A lone tryptophan stands out in this binding site, on a helix beside a phenylalanine, with methionines and several arginines elsewhere on the surface. It belongs to an HD domain-containing protein from Actinomycetes, and the binder is a nanobody. Every structure and outcome here is a model's prediction, not a measurement.

The target sequence: MGELVVWAREAAEQMLADALPVRWRHVQAVAEKAGTVAGLVPDGDAELLIAAAWLHDIGYAADLAVTGLHALDGGRWLRDVGQSMRLASLVAHHSCATFEAAERGLAEVLNSEFEQEESITADALWYSDMTTGPDGRSMDVQARLAEVDQRYGPDHLVTRFWVRARPTLFAAIARVEAVRQPM

The starting nanobody: QVQLVESGGGLVQAGGSLRLSCAASGRILSISDMGWFRQAPGKEREFVAAIELLRGSAYYADSVKGRFTISRDNAKNTVYLQMNSLKPEDTAVYYCAADLSRFGYIDDAGAVDYWGQGTQVTVSS

Modelled complex:
């Protein structure tokens, strides 16, 4: 339990807990799951991973929402308050934020301001987020996607995001799961 | 903070129509979808209809398709639910709901980010 994780948890609680209790529940569950996979990342990255998990949805806070793309708004806030560019970039790019950014016309802005790293640390963050439902319960992502497709059809934002992001997100999940289950 | 205020509920005879409104106010920039759930006494809150605010894509529960139409007025930050051919089984408290973007579980009441206080719709036979 390092100073960065304590700060991240307190910042997320301050910004989300009262105003967005569903997001606060989600963030707590994602941070807990990040803790369970923190042993998979390089030494020195565990605290960064857990902090990013606490902070990944902070851009939904009304005071931080500038563009309405929470990943970008959260990354920008972290940069502006003096956190490392790596932490800000992990938050700005969490869970294929680039594809949501494209839907909003913000992909060039996001990619010019924050570099998306390719690492088991980023994979672990995306895994923790994607396997945790919006209410904090574990989620069978394949089953939920099929249900959403059946109900909403091809034109909904969620369906469009999943069509584009599925190969990338599931590869990240698979890489984490392959490392997590040694024989 | 976001507030959702419903209006337009009331008593109507079967076969009649009502139009519900939900006005959103406050810091609404991050809202991806707005929509409606309903709850009859002794039942779970169920999804009715929603609209994606960016592109205006609307979607509906099977039980209301063809009878209900959701629409938006972005200038007023308001969504409307036009309810035609009303049946007694449509009687419920209707709740406005708003969901922030990312993975959109709008059809799951446990995942909704903001709720209105509800407006009663009563359809008499």
């Amino acid at each position: 339990m390092g100073e960065l994780v304590v700060w991240a948890r307190e910042a997320a609680e301050q910004m989300l807990a009262d105003a967005l209790p569903v997001r606060w529940r989600h963030v707590q569950a994602v941070a807990e799951k990040a803790g369970t996979v923190a042993g998979l990342v390089p030494d020195g990255d565990a605290e960064l991973l857990i902090a990013a998990a606490w902070l990944h949805d902070i851009g939904y806070a009304a005071d931080l929402a500038v563009t309405g793309l929470h990943a970008l708004d959260g990354g920008r806030w972290l940069r502006d308050v003096g956190q490392s560019m790596r932490l800000a970039s992990l938050v700005a790019h969490h869970s294929c934020a680039t594809f949501e950014a494209a839907e909003r016309g913000l992909a060039e802005v996001l990619n010019s301001e924050f570099e998306q790293e390719e690492s088991i640390t980023a994979d672990a963050l995306w895994y923790s987020d994607m396997t945790t439902g919006p209410d904090g319960r574990s989620m069978d992502v394949q089953a939920r996607l099929a249900e959403v497709d059946q109900r909403y059809g091809p034109d909904h934002l969620v369906t469009r995001f999943w069509v584009r992001a599925r190969p990338t997100l599931f590869a990240a999940i698979a890489r984490v799961e392959a490392v997590r289950q040694p024989m | 903070q976001v507030q959702l205020v419903e209006s337009g509920g009331g008593l109507v005879q079967a076969g009649g129509s009502l139009r519900l409104s939900c006005a959103a106010s406050g810091r609404i920039l991050s809202i991806s979808d707005m929509g409606w759930f309903r709850q009859a006494p002794g039942k779970e809150r169920e999804f009715v209809a929603a609209i994606e605010l960016l592109r205006g894509s609307a979607y509906y529960a099977d039980s209301v398709k063809g009878r209900f139409t959701i629409s938006r007025d972005n200038a007023k930050n308001t969504v409307y639910l036009q309810m035609n051919s009303l049946k007694p089984e449509d009687t419920a408290v209707y709740y406005c709901a708003a969901d922030l973007s990312r993975f959109g579980y709008i059809d799951d009441a446990g995942a909704v980010d903001y709720w209105g206080q509800g407006t009663q719709v009563t359809v008499s036979s």

Numbering runs sequentially along each chain, without an antibody scheme. All swaps are in the binder, and each round is compared with the running best, initially the starting design.

How do L to F at position 29 and G to E at position 104 look for binding? Poor: predicted binding deteriorates sharply. In CDR1, the new ring keeps leucine's contacts with the target's V66–G68 loop and adds A65, while the glutamate in CDR3 gains a backbone hydrogen bond to target R144. The binder's R27 loses its salt bridge to target D63, but the contacts hardly explain so large a drop.

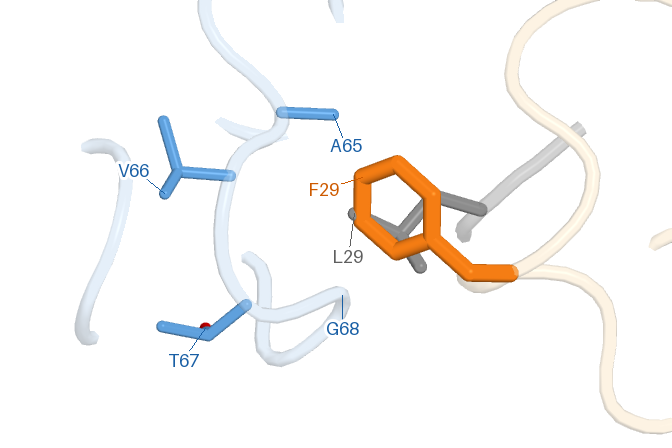
L to F at position 29 beside target A65–G68, with the old side chain gray, the new one orange and target residues blue. Only one of the repeated predictions is pictured each time, with dashes for its possible hydrogen bonds; only those that persist from model to model count as bonds in the text.

Do S to H at position 30 and S to N at position 32 push affinity up or down? Up, the model says. Both CDR1 serines were nearly idle. The histidine packs against target Y60, A65, G68 and H70 and hydrogen-bonds to D73 and the G59 backbone, while the asparagine bonds to target R104. Longer polar side chains seem to reach partners that serine cannot. Both swaps enter the running best.

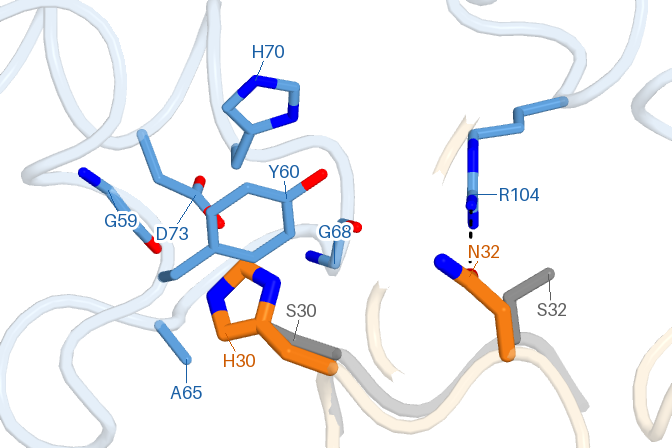
S to H at position 30 and S to N at position 32, with target Y60, H70, D73 and R104.

Would I regret ordering R to K at position 27 with H to K at position 30? Probably, since predicted binding gets much worse. Position 27 still touches target A62, but the lysine at 30 trades histidine's whole network for a hydrogen bond to the target's Y60 backbone. A flexible chain may be a poor substitute for a compact ring here.

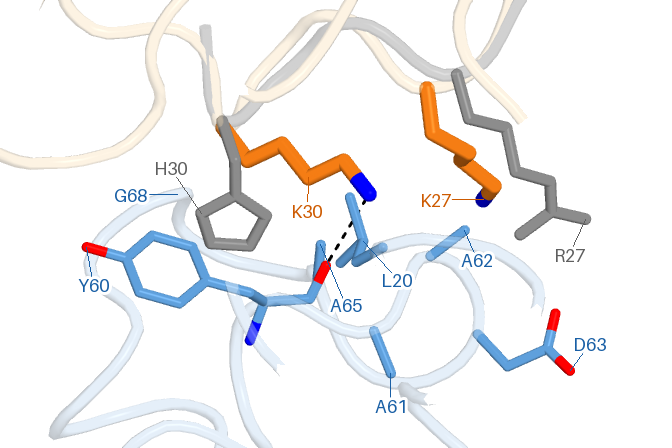
H to K at position 30 and R to K at position 27, near target Y60, A62 and A65.

Do S to R at position 57 and V to A at position 112 sacrifice binding strength? Yes, in the prediction. The CDR2 serine packed on target H156 and bonded to its backbone, whereas arginine only grazes that loop, and the binder's D33 and E52 lose contacts there too. Arginine may be too long for the spot. Position 112 merely brushes target V22 either way.

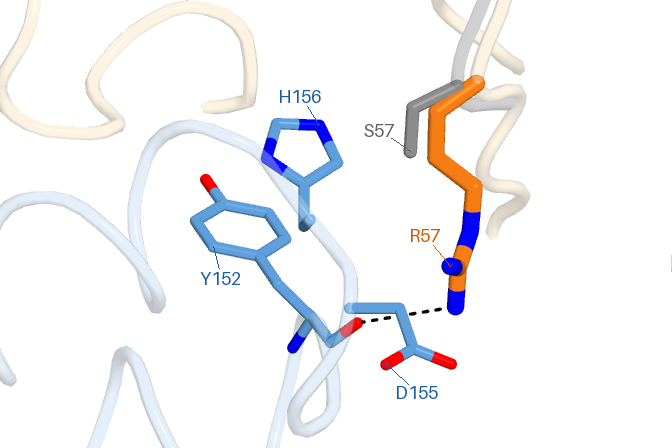
S to R at position 57 beside target D155 and H156.

What is the consequence of H to S at position 30 with R to G at position 55? Reduced predicted binding. Serine gives up the histidine's network, and glycine in CDR2 gives up a salt bridge to target E103 and packing on R160. Either loss could be responsible.

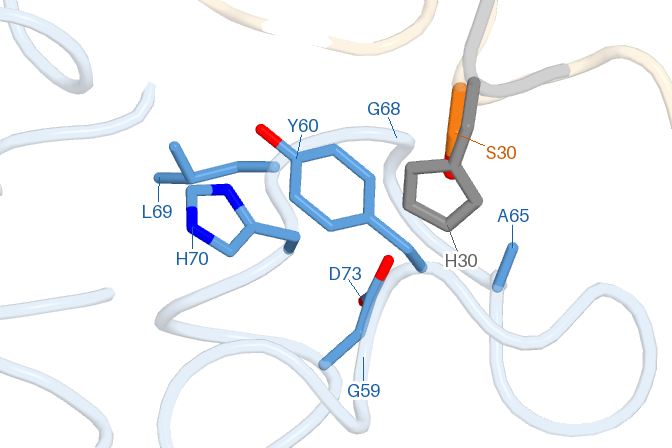
H to S at position 30, with target Y60, H70 and D73.

If the running best acquired R to T at position 27 and L to N at position 54, which way would binding move? Downward, most likely. Threonine touches target A62 as arginine did, and position 54 loses only a faint touch on target E103. The binder's R102 slips off target H70, but the cause of the decline is unclear.

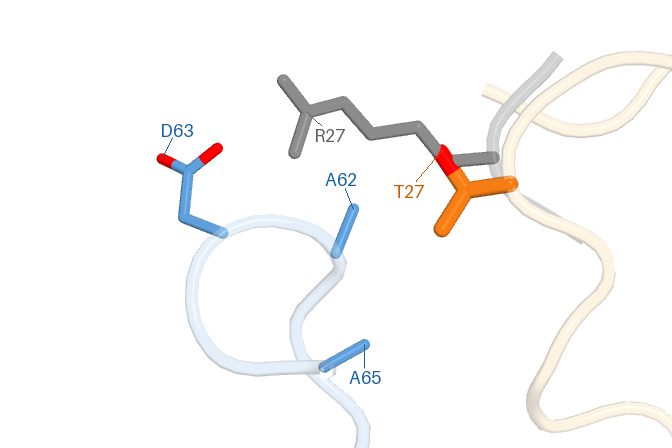
R to T at position 27 near target A62, D63 and A65.

How do R to F at position 55 and R to Y at position 102 look? Poor, with modelled binding deteriorating. Both rings find packing, on target L157 among others, but neither can form a salt bridge, so those to target E103 and E100 vanish. Position 102, in CDR3, also loses its hydrogen bonds to target S95 and W162. Packing apparently fails to repay the combined loss.

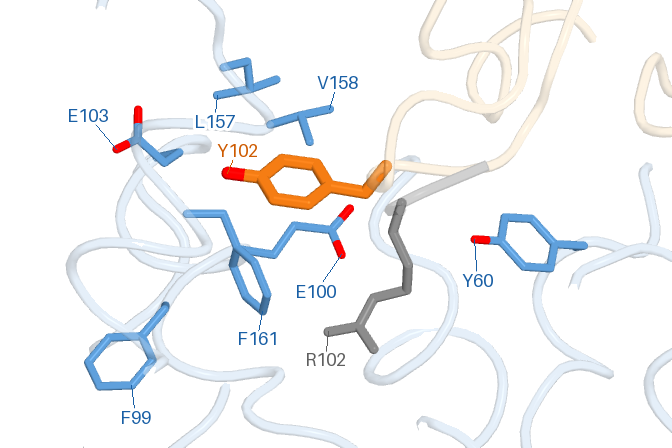
R to Y at position 102 among target E100, L157 and F161.

Is affinity pushed up or down by L to Y at position 29 and Y to F at position 59? Down, by prediction. Leucine lay along target A65–G68, while tyrosine reaches only A65. In CDR2, removing the hydroxyl at 59 keeps the contact with target Y152 but drops H156. Both positions cover less of the target, though that alone need not be the cause.

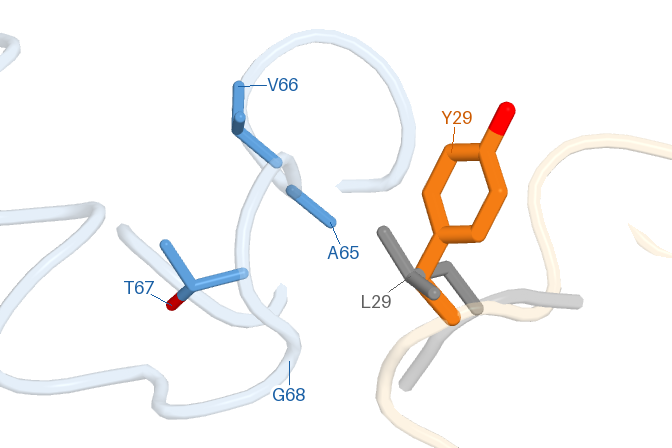
L to Y at position 29 beside target A65–G68.

Would I regret S to N at position 101 with R to I at position 102? Not really: predicted binding is about unchanged. Isoleucine gives up arginine's salt bridge and hydrogen bonds but packs on target L157, V158 and F161. Asparagine turns a glancing touch on target Y60 into packing and a hydrogen bond. Gains may offset losses, and the running best stays as it is.

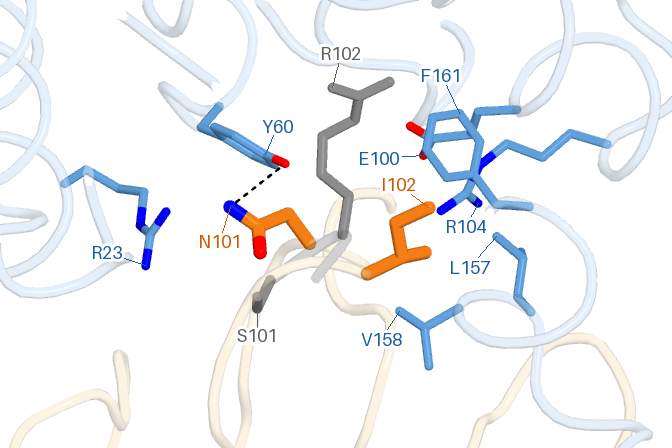
R to I at position 102 and S to N at position 101, with target Y60, E100, V158 and F161.

Is strength sacrificed by D to Y at position 33 and L to W at position 100? Yes, heavily, in the model. The whole binder shifts. Leucine sat against target L20 and Y60, but tryptophan finds no steady partner, and position 33 leaves target H156 for T159 and R160. The larger rings probably cannot fit the original pose.

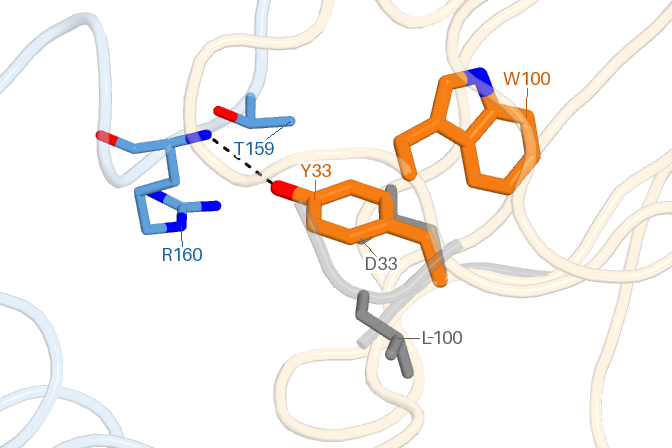
L to W at position 100 and D to Y at position 33, with target T159 and R160 and the old binder laid onto the new pose.

What follows from Y to L at position 59 and D to A at position 99? Essentially unaltered predicted binding, so neither is kept. Leucine holds target Y152 but not H156, and alanine abandons a salt bridge to target R23. That bridge looks dispensable, perhaps because the binder's D113 pairs with the same arginine.

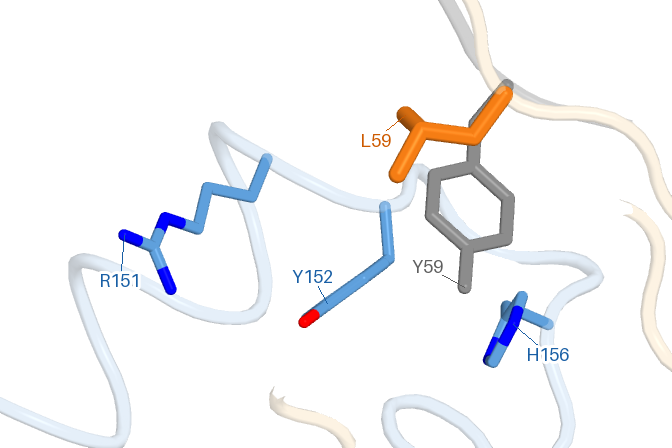
Y to L at position 59 near target R151, Y152 and H156.

Given L to P at position 29 and F to L at position 103, where would binding move? Upward, most likely. Proline touches only target A65, though it may stiffen CDR1. In CDR3, leucine keeps phenylalanine's contacts with target M130 and W162, adds M139 and R144, and makes a backbone hydrogen bond to R144. A branched chain may nestle into this largely greasy pocket better than a flat ring. Both swaps are carried forward.

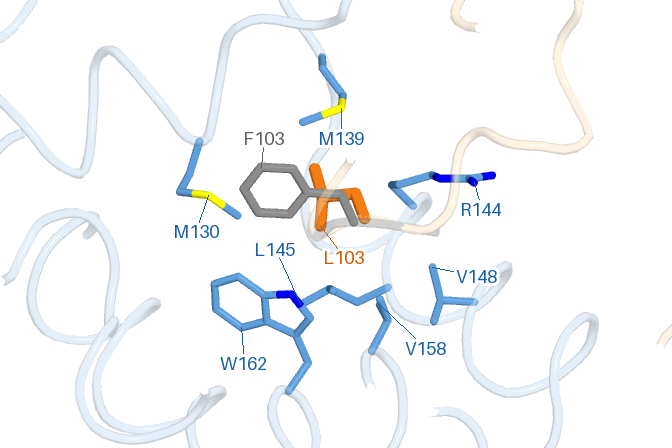
F to L at position 103 among target M130, M139, R144 and W162.

How do R to Q at position 55 and L to V at position 100 look for binding? Poor; it is predicted to deteriorate. Neutral glutamine loses the salt bridge to target E103 and scarcely meets R160. Valine keeps target R23 and Y60 but no longer reaches L20. Both replacements may simply be too short.

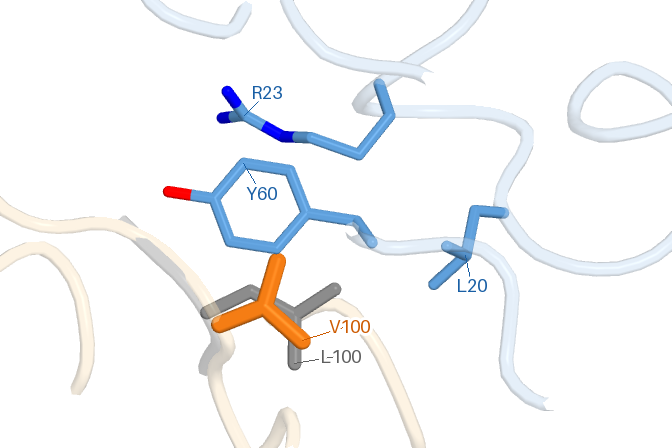
L to V at position 100 beside target L20, R23 and Y60.

Do E to D at position 52 and Y to M at position 59 send affinity up or down? Up, as computed. The shorter acid in CDR2 keeps its contact with target H156 and its bond to the L157 backbone. Methionine keeps target Y152 and exchanges H156 for R151, while the binder's Y105 gains a backbone bond to Y152. Slimmer side chains may let this face settle closer. Both join the running best.

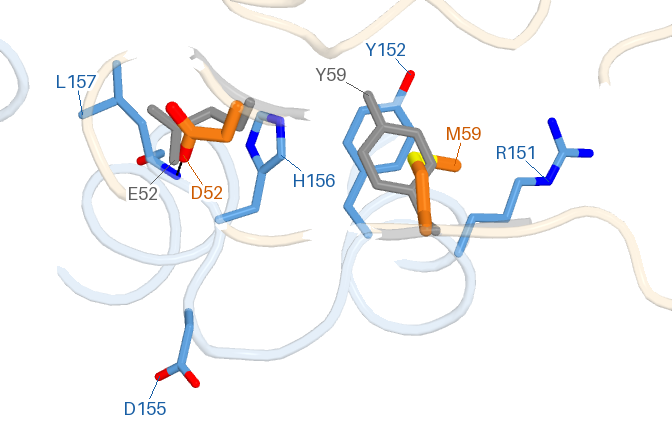
E to D at position 52 and Y to M at position 59, with target R151, Y152, H156 and L157.

Would I regret R to Q at position 102 with D to W at position 113? Probably: predicted binding falls steeply. Arginine engaged target H70, H94, S95, E100, F161 and W162, whereas glutamine only skims W162, offering neither the charge nor isoleucine's packing. Tryptophan rests on target R23, H26 and P134, but at the cost of the salt bridge to R23.

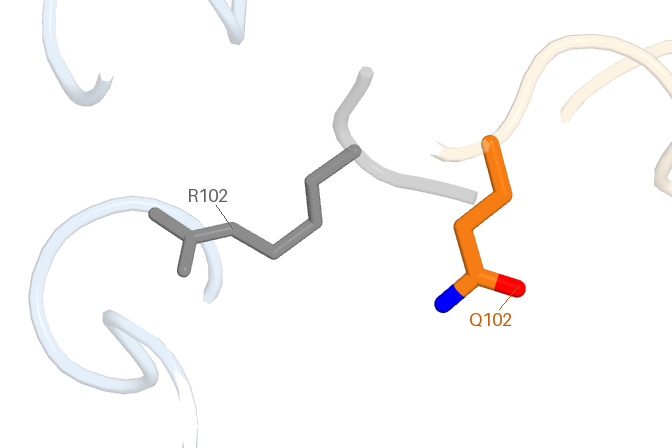
R to Q at position 102, with the old binder laid onto the new pose and no target residue close enough to draw.

Do P to F at position 29 and D to K at position 107 sacrifice strength? Yes, a great deal of it, by prediction. Position 29 moves from target A65 to V66. In CDR3, aspartate formed a salt bridge with target R151 and a hydrogen bond with Y152. Lysine still touches both but puts positive charge beside R151, a plausible penalty even though the binder's D108 picks up the bridge.

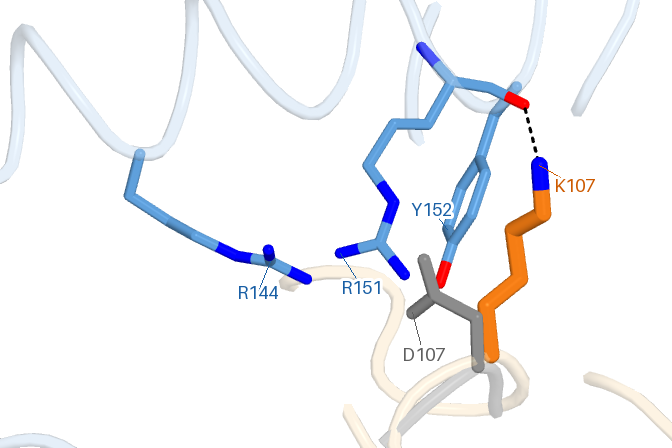
D to K at position 107 near target R144, R151 and Y152.

What comes of D to E at position 33 and L to T at position 103? Greatly reduced predicted binding. Glutamate keeps the hydrogen bond to target H156 but loses the packing. Threonine touches target F161 and W162 and lets go of M130, M139 and R144, so it is probably too small and polar for the pocket.

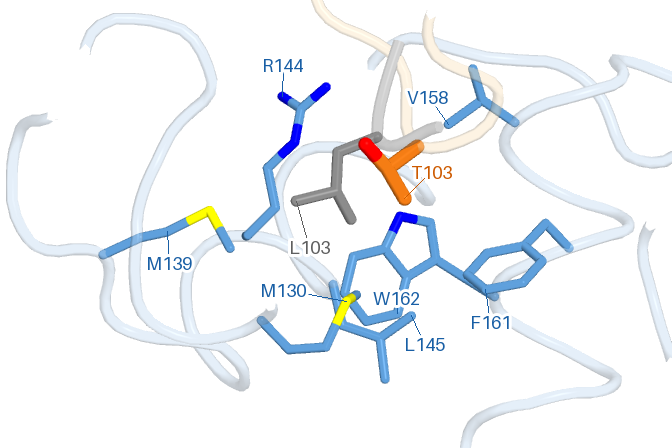
L to T at position 103 among target M130, M139, F161 and W162.

The best design overall carries P29, H30, N32, D52, M59 and L103. It is predicted to bind far better than the start, with a confidently modelled interface.

Its sequence: QVQLVESGGGLVQAGGSLRLSCAASGRIPHINDMGWFRQAPGKEREFVAAIDLLRGSAMYADSVKGRFTISRDNAKNTVYLQMNSLKPEDTAVYYCAADLSRLGYIDDAGAVDYWGQGTQVTVSS

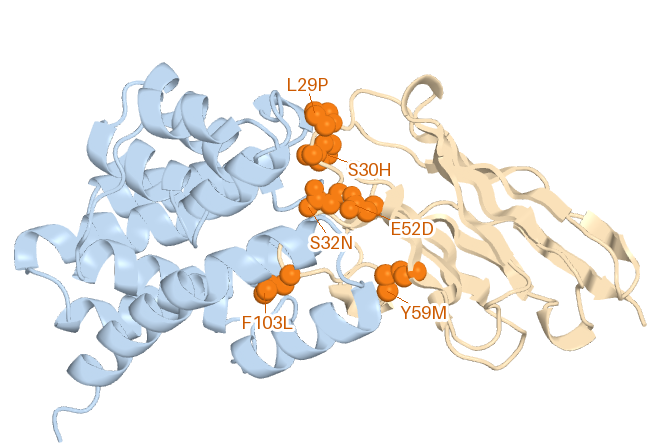
The final complex, with the target pale blue, the binder pale orange and side chains that differ from the start as orange spheres.

So what does this target want? Swaps came in pairs, so individual preferences are inferences. In CDR3, the predictions favor leucine at 103 against target M130, M139 and W162, and leucine at 100 against target L20 and Y60. They favor acids at 107 and 113, facing target R151 and R23. Arginine suits 102, reaching target S95 and E100, though isoleucine is tolerated alongside asparagine at 101.

In CDR1, they favor proline at 29 and histidine at 30 by target A65, and asparagine at 32 for target R104. The target's R151–R160 stretch seems to prefer short polar residues at binder positions 33, 52 and 57, arginine at 55 and flexible methionine at 59. The predictions discourage aromatic rings at 29, extra bulk at 33, 57 or 100, a small polar residue at 103, positive charge at 107, and giving up the arginines at 27 and 55.